# Editing a minibinder against A-type ATP synthase subunit D

Target, A-type ATP synthase subunit D: MEKGGIKMPQIKATRMELLKTKKKLKLAEHGHKLLKEKRDALIMEFFSTLREIKQLRKQIGNKLLEAENALQRAEALQGIHNIERIALGIAEEPTIEMTTKNVMSVLVPSVKEVKTKVEWFGFFESTSELNYAVKTYRELLPTLVKLCAKQLALQKLAEEIQKTKRKVNSLEYIIIPKIKKTQKSIKFKLEEMERENFTRLKKIKEATQK

Starting binder: MRERMEEAFQRLFRAVGAFFGGSYSYDPDTGQFYYDPNAPPVTILEALDALRRAIREVLEVFDDFEEELES

A model of the two together, with the target as the first chain:
Amino acid sequence: MEKGGIKMPQIKATRMELLKTKKKLKLAEHGHKLLKEKRDALIMEFFSTLREIKQLRKQIGNKLLEAENALQRAEALQGIHNIERIALGIAEEPTIEMTTKNVMSVLVPSVKEVKTKVEWFGFFESTSELNYAVKTYRELLPTLVKLCAKQLALQKLAEEIQKTKRKVNSLEYIIIPKIKKTQKSIKFKLEEMERENFTRLKKIKEATQK
Amino acid sequence: MRERMEEAFQRLFRAVGAFFGGSYSYDPDTGQFYYDPNAPPVTILEALDALRRAIREVLEVFDDFEEELES
């Protein structure tokens, strides 16, 4: 007569592997959810940035036409007035301040301030058309710098979106299914071991009845 | 397209620097602007024309990028 013919260490080792696989699957599913949320947030920021870019391009288009017309007038007068070749002295250096903005772990450039202070003291004797062309282009520069920063941010967001999409797809179509297959295999082995133990216990029970 | 945009921006910021006496460059590796006081001066008309051309190039790159997004 023997009460405890069941080997427990193999059953515990197999159960421990099942538990490890369950934890692994839970972590993978959680990461999958977080990456999908990151992807969606990045896509939202991408389209927000794109709308800002379109607005800035419209402003630049209007200002650029004015600036180009002023330059054409200045060039025409240069021919008429036999305009001197002038090396420019700039009275004050310009200031461009740039910052970074963190969007879901993506660092994007952002323009904080563009200051231009220029007194063309060698230009006080130049034509009014040249001074107007210089003024017009200077007024365009802050908007243009801002547009370029936004475009660079858009490129970086697009790259991060594609990178995040690849991670989501890997988890969804490769990693999570692989873990599920491993989990299923372990469950099947445990079921077989339990069926074998039931048959063994049934034979023991039958042998003791009579 | 990414490299083409960065090249266009680099040329634009050089033109901006020339407009202010040749003073600003863009480092694509760091994403930062820096002042170079040793850049040779140009005439104001040369600086304005370079700026005009650089602006047009940037806008052309933006148009190409938008076409890529729509395809």

Every structure and outcome here reflects a computer prediction of the interface, and none is a laboratory measurement.

## 1. F20P

F20P, in the binder's first helix, lowers predicted affinity. In the parent sequence, the best design so far, Phe20 lies against target Pro94, Thr116, Arg138 and Leu141. The candidate cannot be placed reliably on the target, perhaps because proline both removes the aromatic ring and disturbs the helix backbone. Phe20 stays.

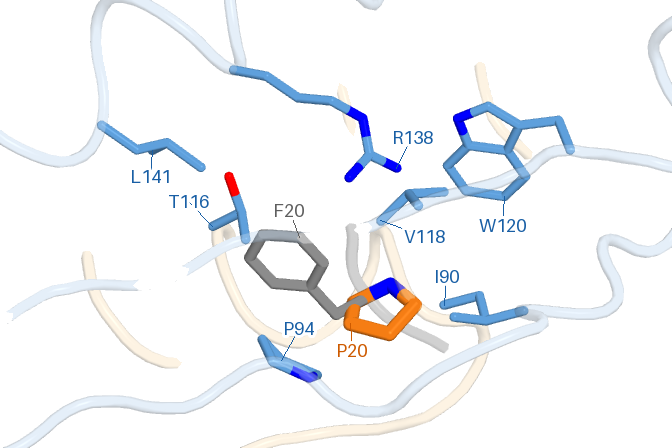
F20P laid onto the parent's pose, with the old side chain in gray, the new one in orange and target residues, including Pro94, Thr116, Arg138 and Leu141, in blue. Dashes in these pictures mark polar contacts in a single prediction; some don't hold up in repeat predictions, and the text doesn't count them.

## 2. R52L

Predicted binding is weaker with R52L, in the second helix. Binder Arg52 rests against target Glu68 and Leu71, whereas the candidate's position is uncertain. Leucine probably lacks the reach and positive charge that suit a site beside a glutamate, and the edit is dropped.

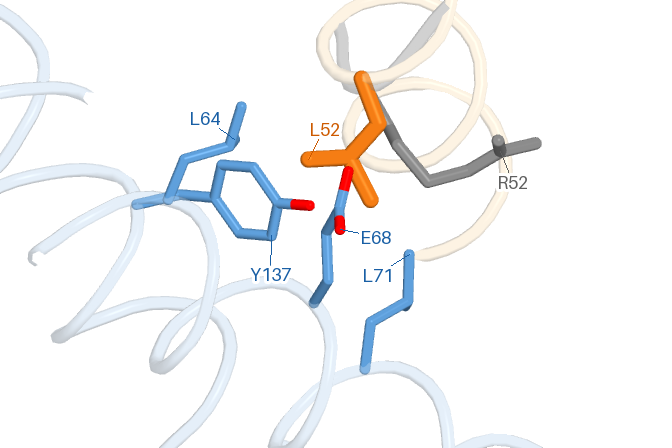
R52L laid onto the parent's pose, near target Leu64, Glu68, Leu71 and Tyr137.

## 3. L51W

With L51W, also in the second helix, computed binding goes down. Binder Leu51 makes hydrophobic contact with target Tyr137 and Leu141. No dependable arrangement emerges for the candidate, so crowding by the much larger tryptophan is only a plausible explanation. The parent sequence keeps leucine.

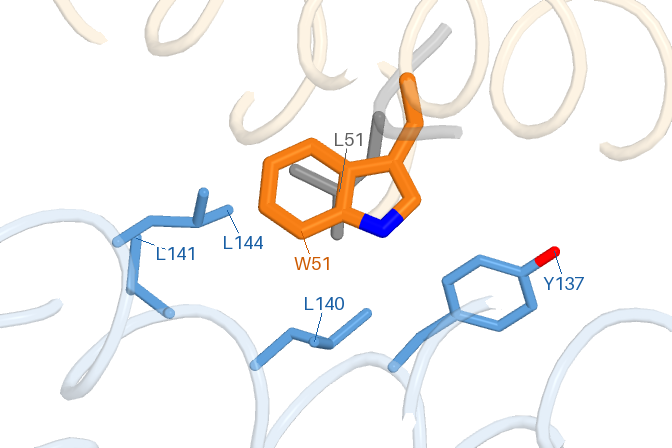
L51W with target Tyr137, Leu140, Leu141 and Leu144.

## 4. L48I

L48I gives higher predicted affinity and enters the parent sequence. Leu48, in the binder's second helix, touches target Leu71, Val134 and Tyr137, while Ile48 keeps only Leu71 and Tyr137. Elsewhere, binder Arg2, Leu12 and Phe19 gain contacts with target Gln155, Cys148 and Tyr137, respectively, although binder Arg52 and Ile55 lose some packing.

Binder Asp49 also no longer sits close to the like-charged target Glu75. Branching the side chain nearer the backbone may therefore help by letting the whole binder settle differently.

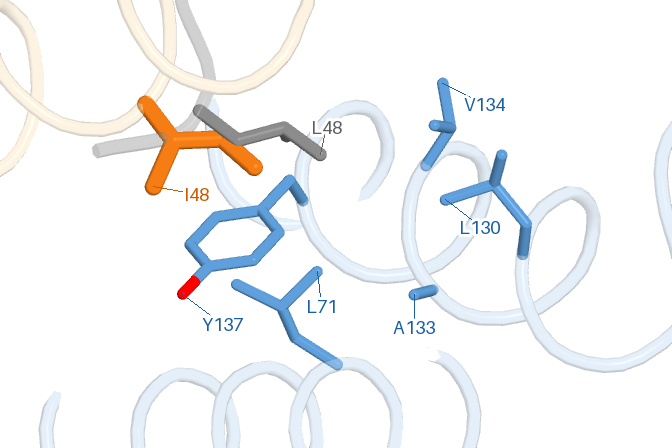
L48I with target Leu71, Leu130, Val134 and Tyr137.

## 5. F19A

F19A, in the first helix, weakens predicted binding and is set aside. Binder Phe19 spans target Leu88, Val134, Tyr137 and Arg138, but alanine only grazes Leu88 and Leu141. The lost hydrophobic coverage seems to outweigh a salt bridge gained between binder Arg56 and target Glu68.

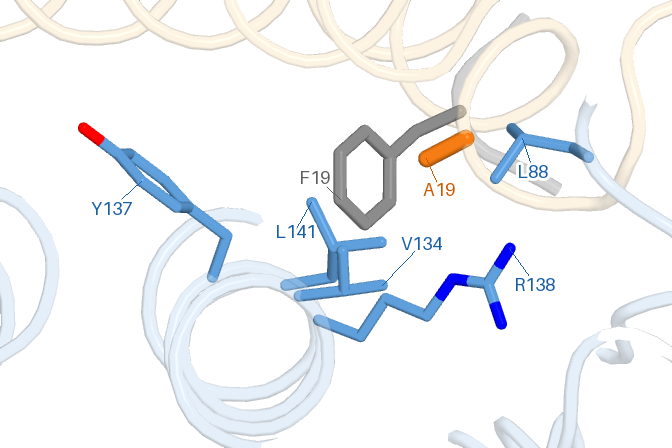
F19A with target Leu88, Val134, Tyr137, Arg138 and Leu141.

## 6. I44Q

Predicted affinity is far lower with I44Q. Ile44, in the binder's second helix, sits among target Ile86, Leu88, Leu130 and Val134 and shares a backbone hydrogen bond with Ile86. The candidate has no trustworthy placement. This hydrophobic patch probably offers a buried amide little in exchange for the water it gives up. Ile44 remains.

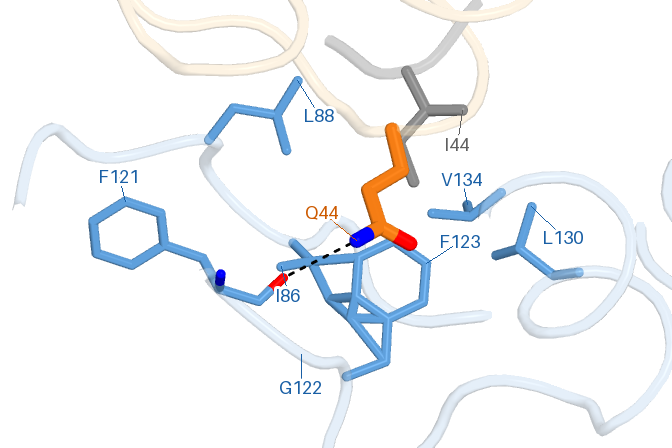
I44Q with target Ile86, Leu88, Leu130 and Val134.

## 7. I44S

I44S sends computed binding sharply down and is also discarded. Where binder Ile44 nestles into the patch around target Leu88 and Leu130, the serine candidate cannot be positioned with confidence. Since both a small and a longer polar residue fare badly, hydrophobic character appears to matter here.

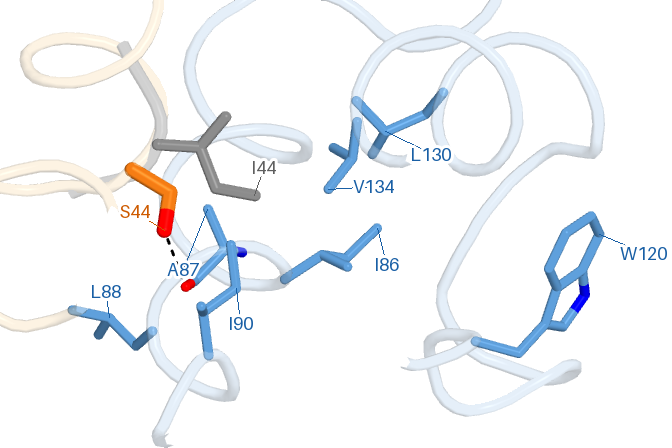
I44S with target Ile86, Leu88, Trp120, Leu130 and Val134.

## 8. Y24F

Y24F, in the first strand, makes predicted binding much stronger and is carried forward. Binder Tyr24 contacts target Pro94, while Phe24 reaches Ile96 and Leu141 as well. In the binder's first helix, Phe9 gains target Leu147, and Phe13 and Val16 gain target Leu144, though Leu12 loses target Cys148. Removing the hydroxyl likely lets the ring sit deeper among nonpolar side chains, drawing the helix in with it.

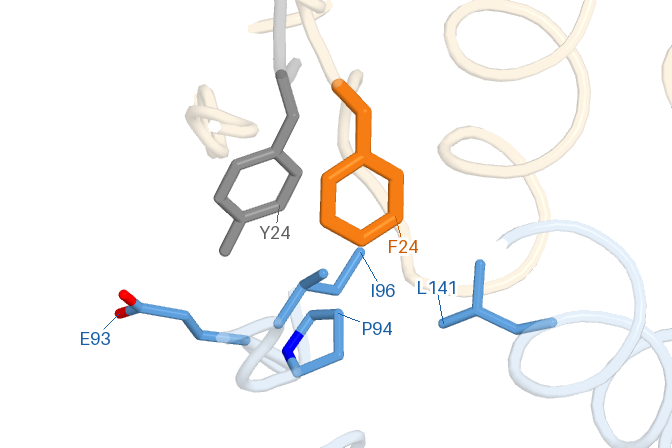
Y24F with target Glu93, Pro94, Ile96 and Leu141.

## 9. F62W

The F62W candidate has lower predicted affinity, so Phe62 stays in the binder's second helix. Tryptophan keeps the contacts with target Leu50, Ile53, Gln151 and Leu154 and adds Arg57, so local packing does not explain the result. Farther away, binder Val42 gains target Leu88, but binder Phe20 loses its backbone hydrogen bond to target Glu92, which may reflect an unfavorable shift.

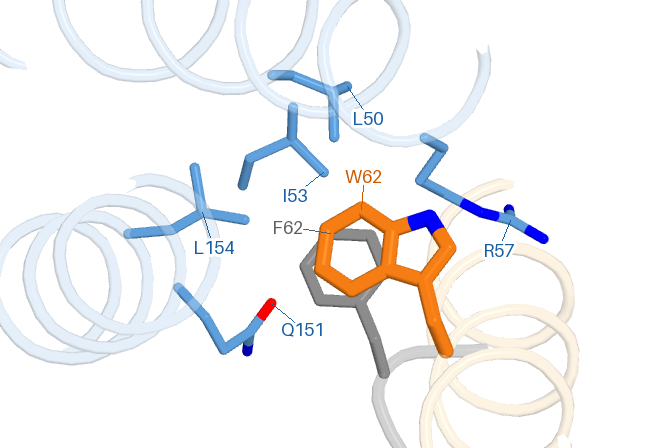
F62W with target Leu50, Ile53, Arg57, Gln151 and Leu154.

## 10. A47F

Computed binding falls steeply with A47F, in the second helix. Binder Ala47 only brushes target Leu88, and phenylalanine makes fuller contact with it. However, binder Phe9 loses target Leu147 and binder Phe13 loses target Leu144 and Cys148, even as binder Leu12 regains Cys148. The added bulk may lever the first helix out of position. Alanine is retained.

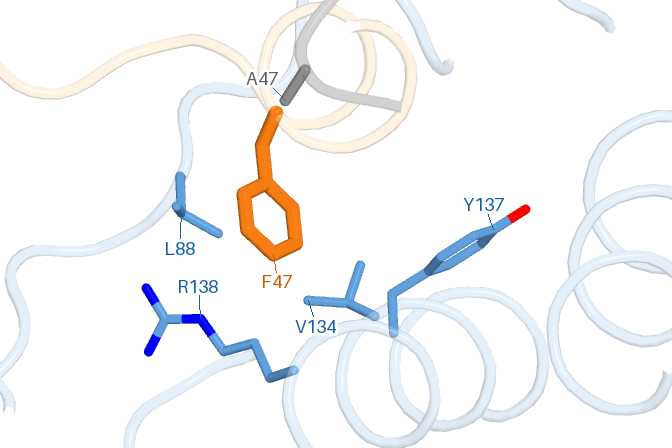
A47F with target Leu88, Val134, Tyr137 and Arg138.

## 11. Y35A

Y35A, in the second strand, leaves predicted binding far weaker and is not kept. Binder Tyr35 lies along target Glu93 and Pro94 and hydrogen-bonds to the Glu92 backbone, whereas alanine scarcely reaches Glu93. Binder Arg52 gains a hydrogen bond to target Tyr137, but the first-helix contacts that came with Y24F disappear. This suggests that the tyrosine steadies the interface well beyond its own site.

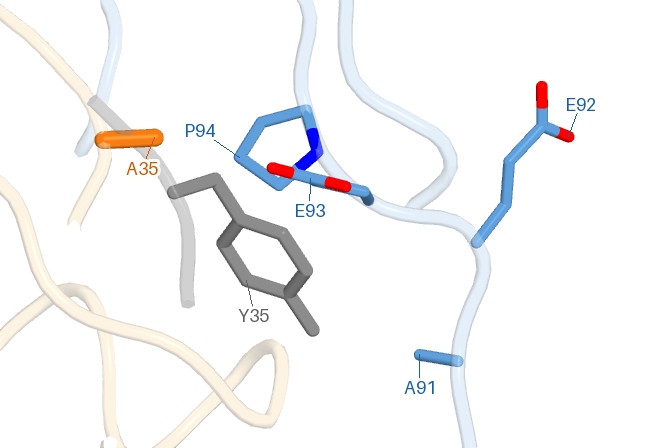
Y35A with target Ala91, Glu92, Glu93 and Pro94.

## 12. F20D

Predicted affinity drops with F20D, and the parent sequence is unchanged. Binder Asp20 keeps target Pro94 and forms hydrogen bonds with Thr95. It gives up the phenylalanine's contacts with target Thr116, Arg138 and Leu141, along with the backbone bond to Glu92, and binder Phe9 and Phe13 lose packing too. Taken with F20P, this points to a need for a large hydrophobic side chain.

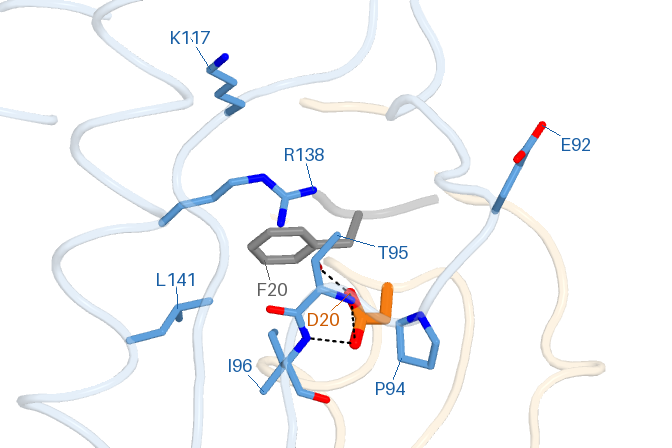
F20D with target Glu92, Pro94, Thr95, Arg138 and Leu141.

## 13. Y26S

Computed binding is about the same with Y26S, which is not adopted. Tyr26, in the binder's first strand, leans on target Leu152, while serine makes only glancing contact with Cys148. The distant changes at binder Val42 and Phe20 match those seen with F62W, so they probably cannot explain that candidate's drop alone. The ring at position 26 appears to contribute little.

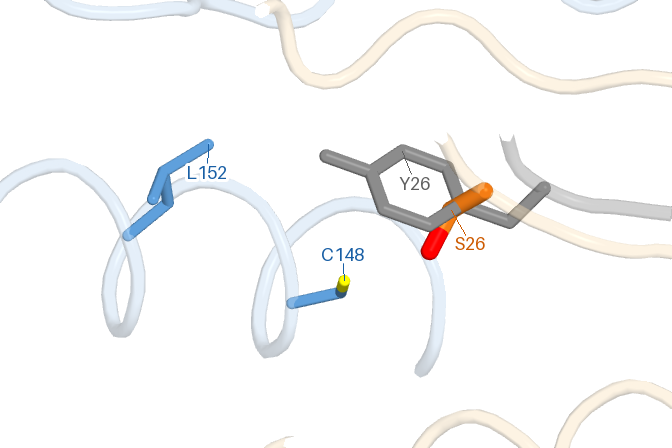
Y26S with target Cys148 and Leu152.

## 14. L59N

L59N, in the second helix, raises predicted affinity and joins the parent sequence. Binder Leu59 simply rests against target Arg57, whereas Asn59 hydrogen-bonds to it through both side chain and backbone. Binder Phe65 also gains contact with target Phe46. Arginine is a good hydrogen bond donor, so an amide oxygen plausibly suits it better than a hydrocarbon does.

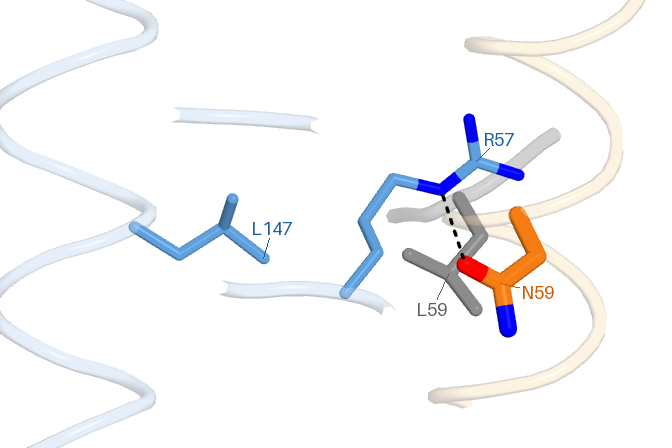
L59N with target Arg57 and Leu147.

## 15. F24I

F24I leaves predicted binding essentially unchanged, so Phe24 stays. Binder Ile24 holds target Leu141 but loses Pro94 and Ile96. Gains elsewhere may compensate: binder Tyr35 picks up target Pro94, and binder Glu66 forms a salt bridge with target Lys54. Across tyrosine, phenylalanine and isoleucine, being fully nonpolar seems to matter more than being aromatic.

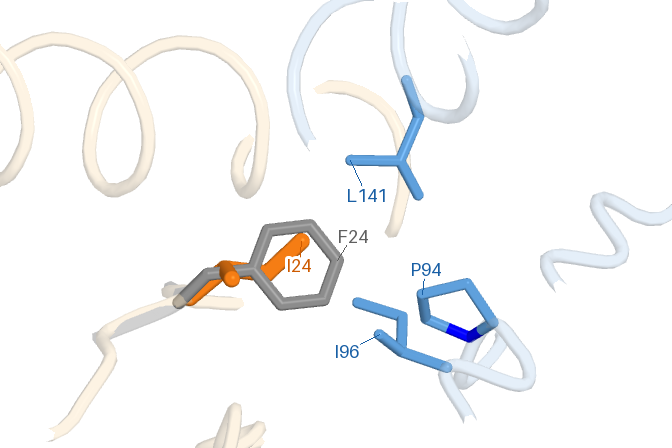
F24I with target Pro94, Ile96 and Leu141.

## 16. L12I

With L12I, in the first helix, predicted affinity is much lower, and the edit is rejected. Both side chains touch target Leu144, so the local contact offers no explanation. Among scattered gains and losses, binder Asp29 gives up a hydrogen bond to target Lys156, and binder Phe33 and Ile44 lose target Cys148 and Val134, respectively. Isoleucine's branching may fit this helix position poorly.

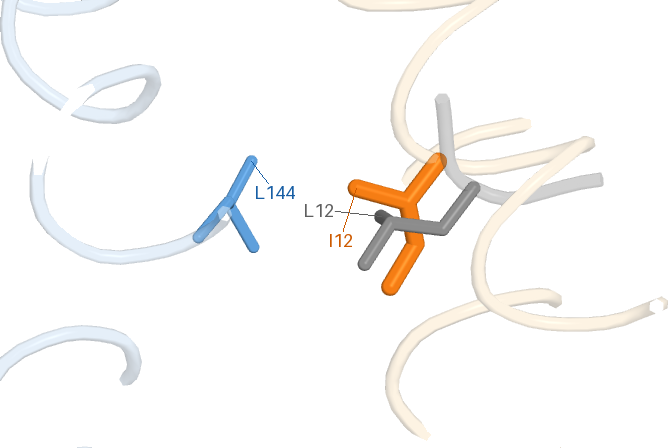
L12I with target Leu144.

## The best design and what the target wants

The best design carries Y24F+L48I+L59N. Its predicted binding is far stronger than that of the starting binder, and its interface is modelled with confidence.

Final binder: MRERMEEAFQRLFRAVGAFFGGSFSYDPDTGQFYYDPNAPPVTILEAIDALRRAIREVNEVFDDFEEELES

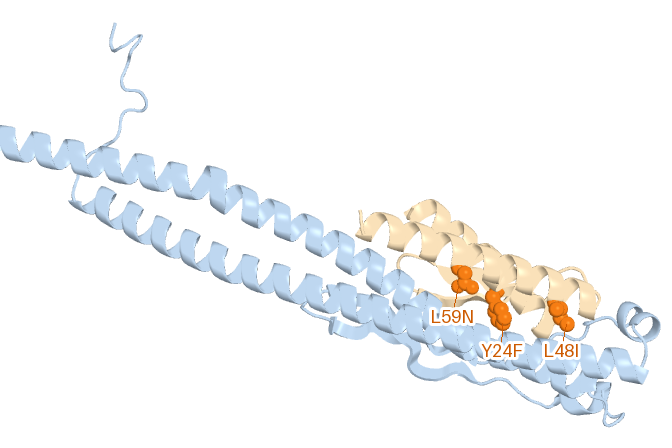
The final complex, with the target in pale blue, the binder in pale orange and the side chains changed by Y24F+L48I+L59N as orange spheres.

The predictions favor a broad, closely fitted hydrophobic face. Binder Ile44 fills the patch formed by target Ile86, Leu88, Leu130 and Val134, while binder Phe19 and Phe20 supply large rings around target Tyr137, Arg138 and Leu141. Binder position 24 does best with phenylalanine or isoleucine against target Leu141. Shape matters even between isomers, with isoleucine preferred at binder position 48 and leucine at 12.

Polar groups are favored where they have partners: binder Tyr35 with the target Glu92 backbone, binder Arg52 with target Glu68, and binder Asn59 with target Arg57. Binder position 26 tolerates serine in place of its ring.

On the binder, the predictions argue against polar side chains at 44, proline or aspartate at 20, trimming 19 or 35 to alanine, and extra aromatic bulk at 47, 51 or 62.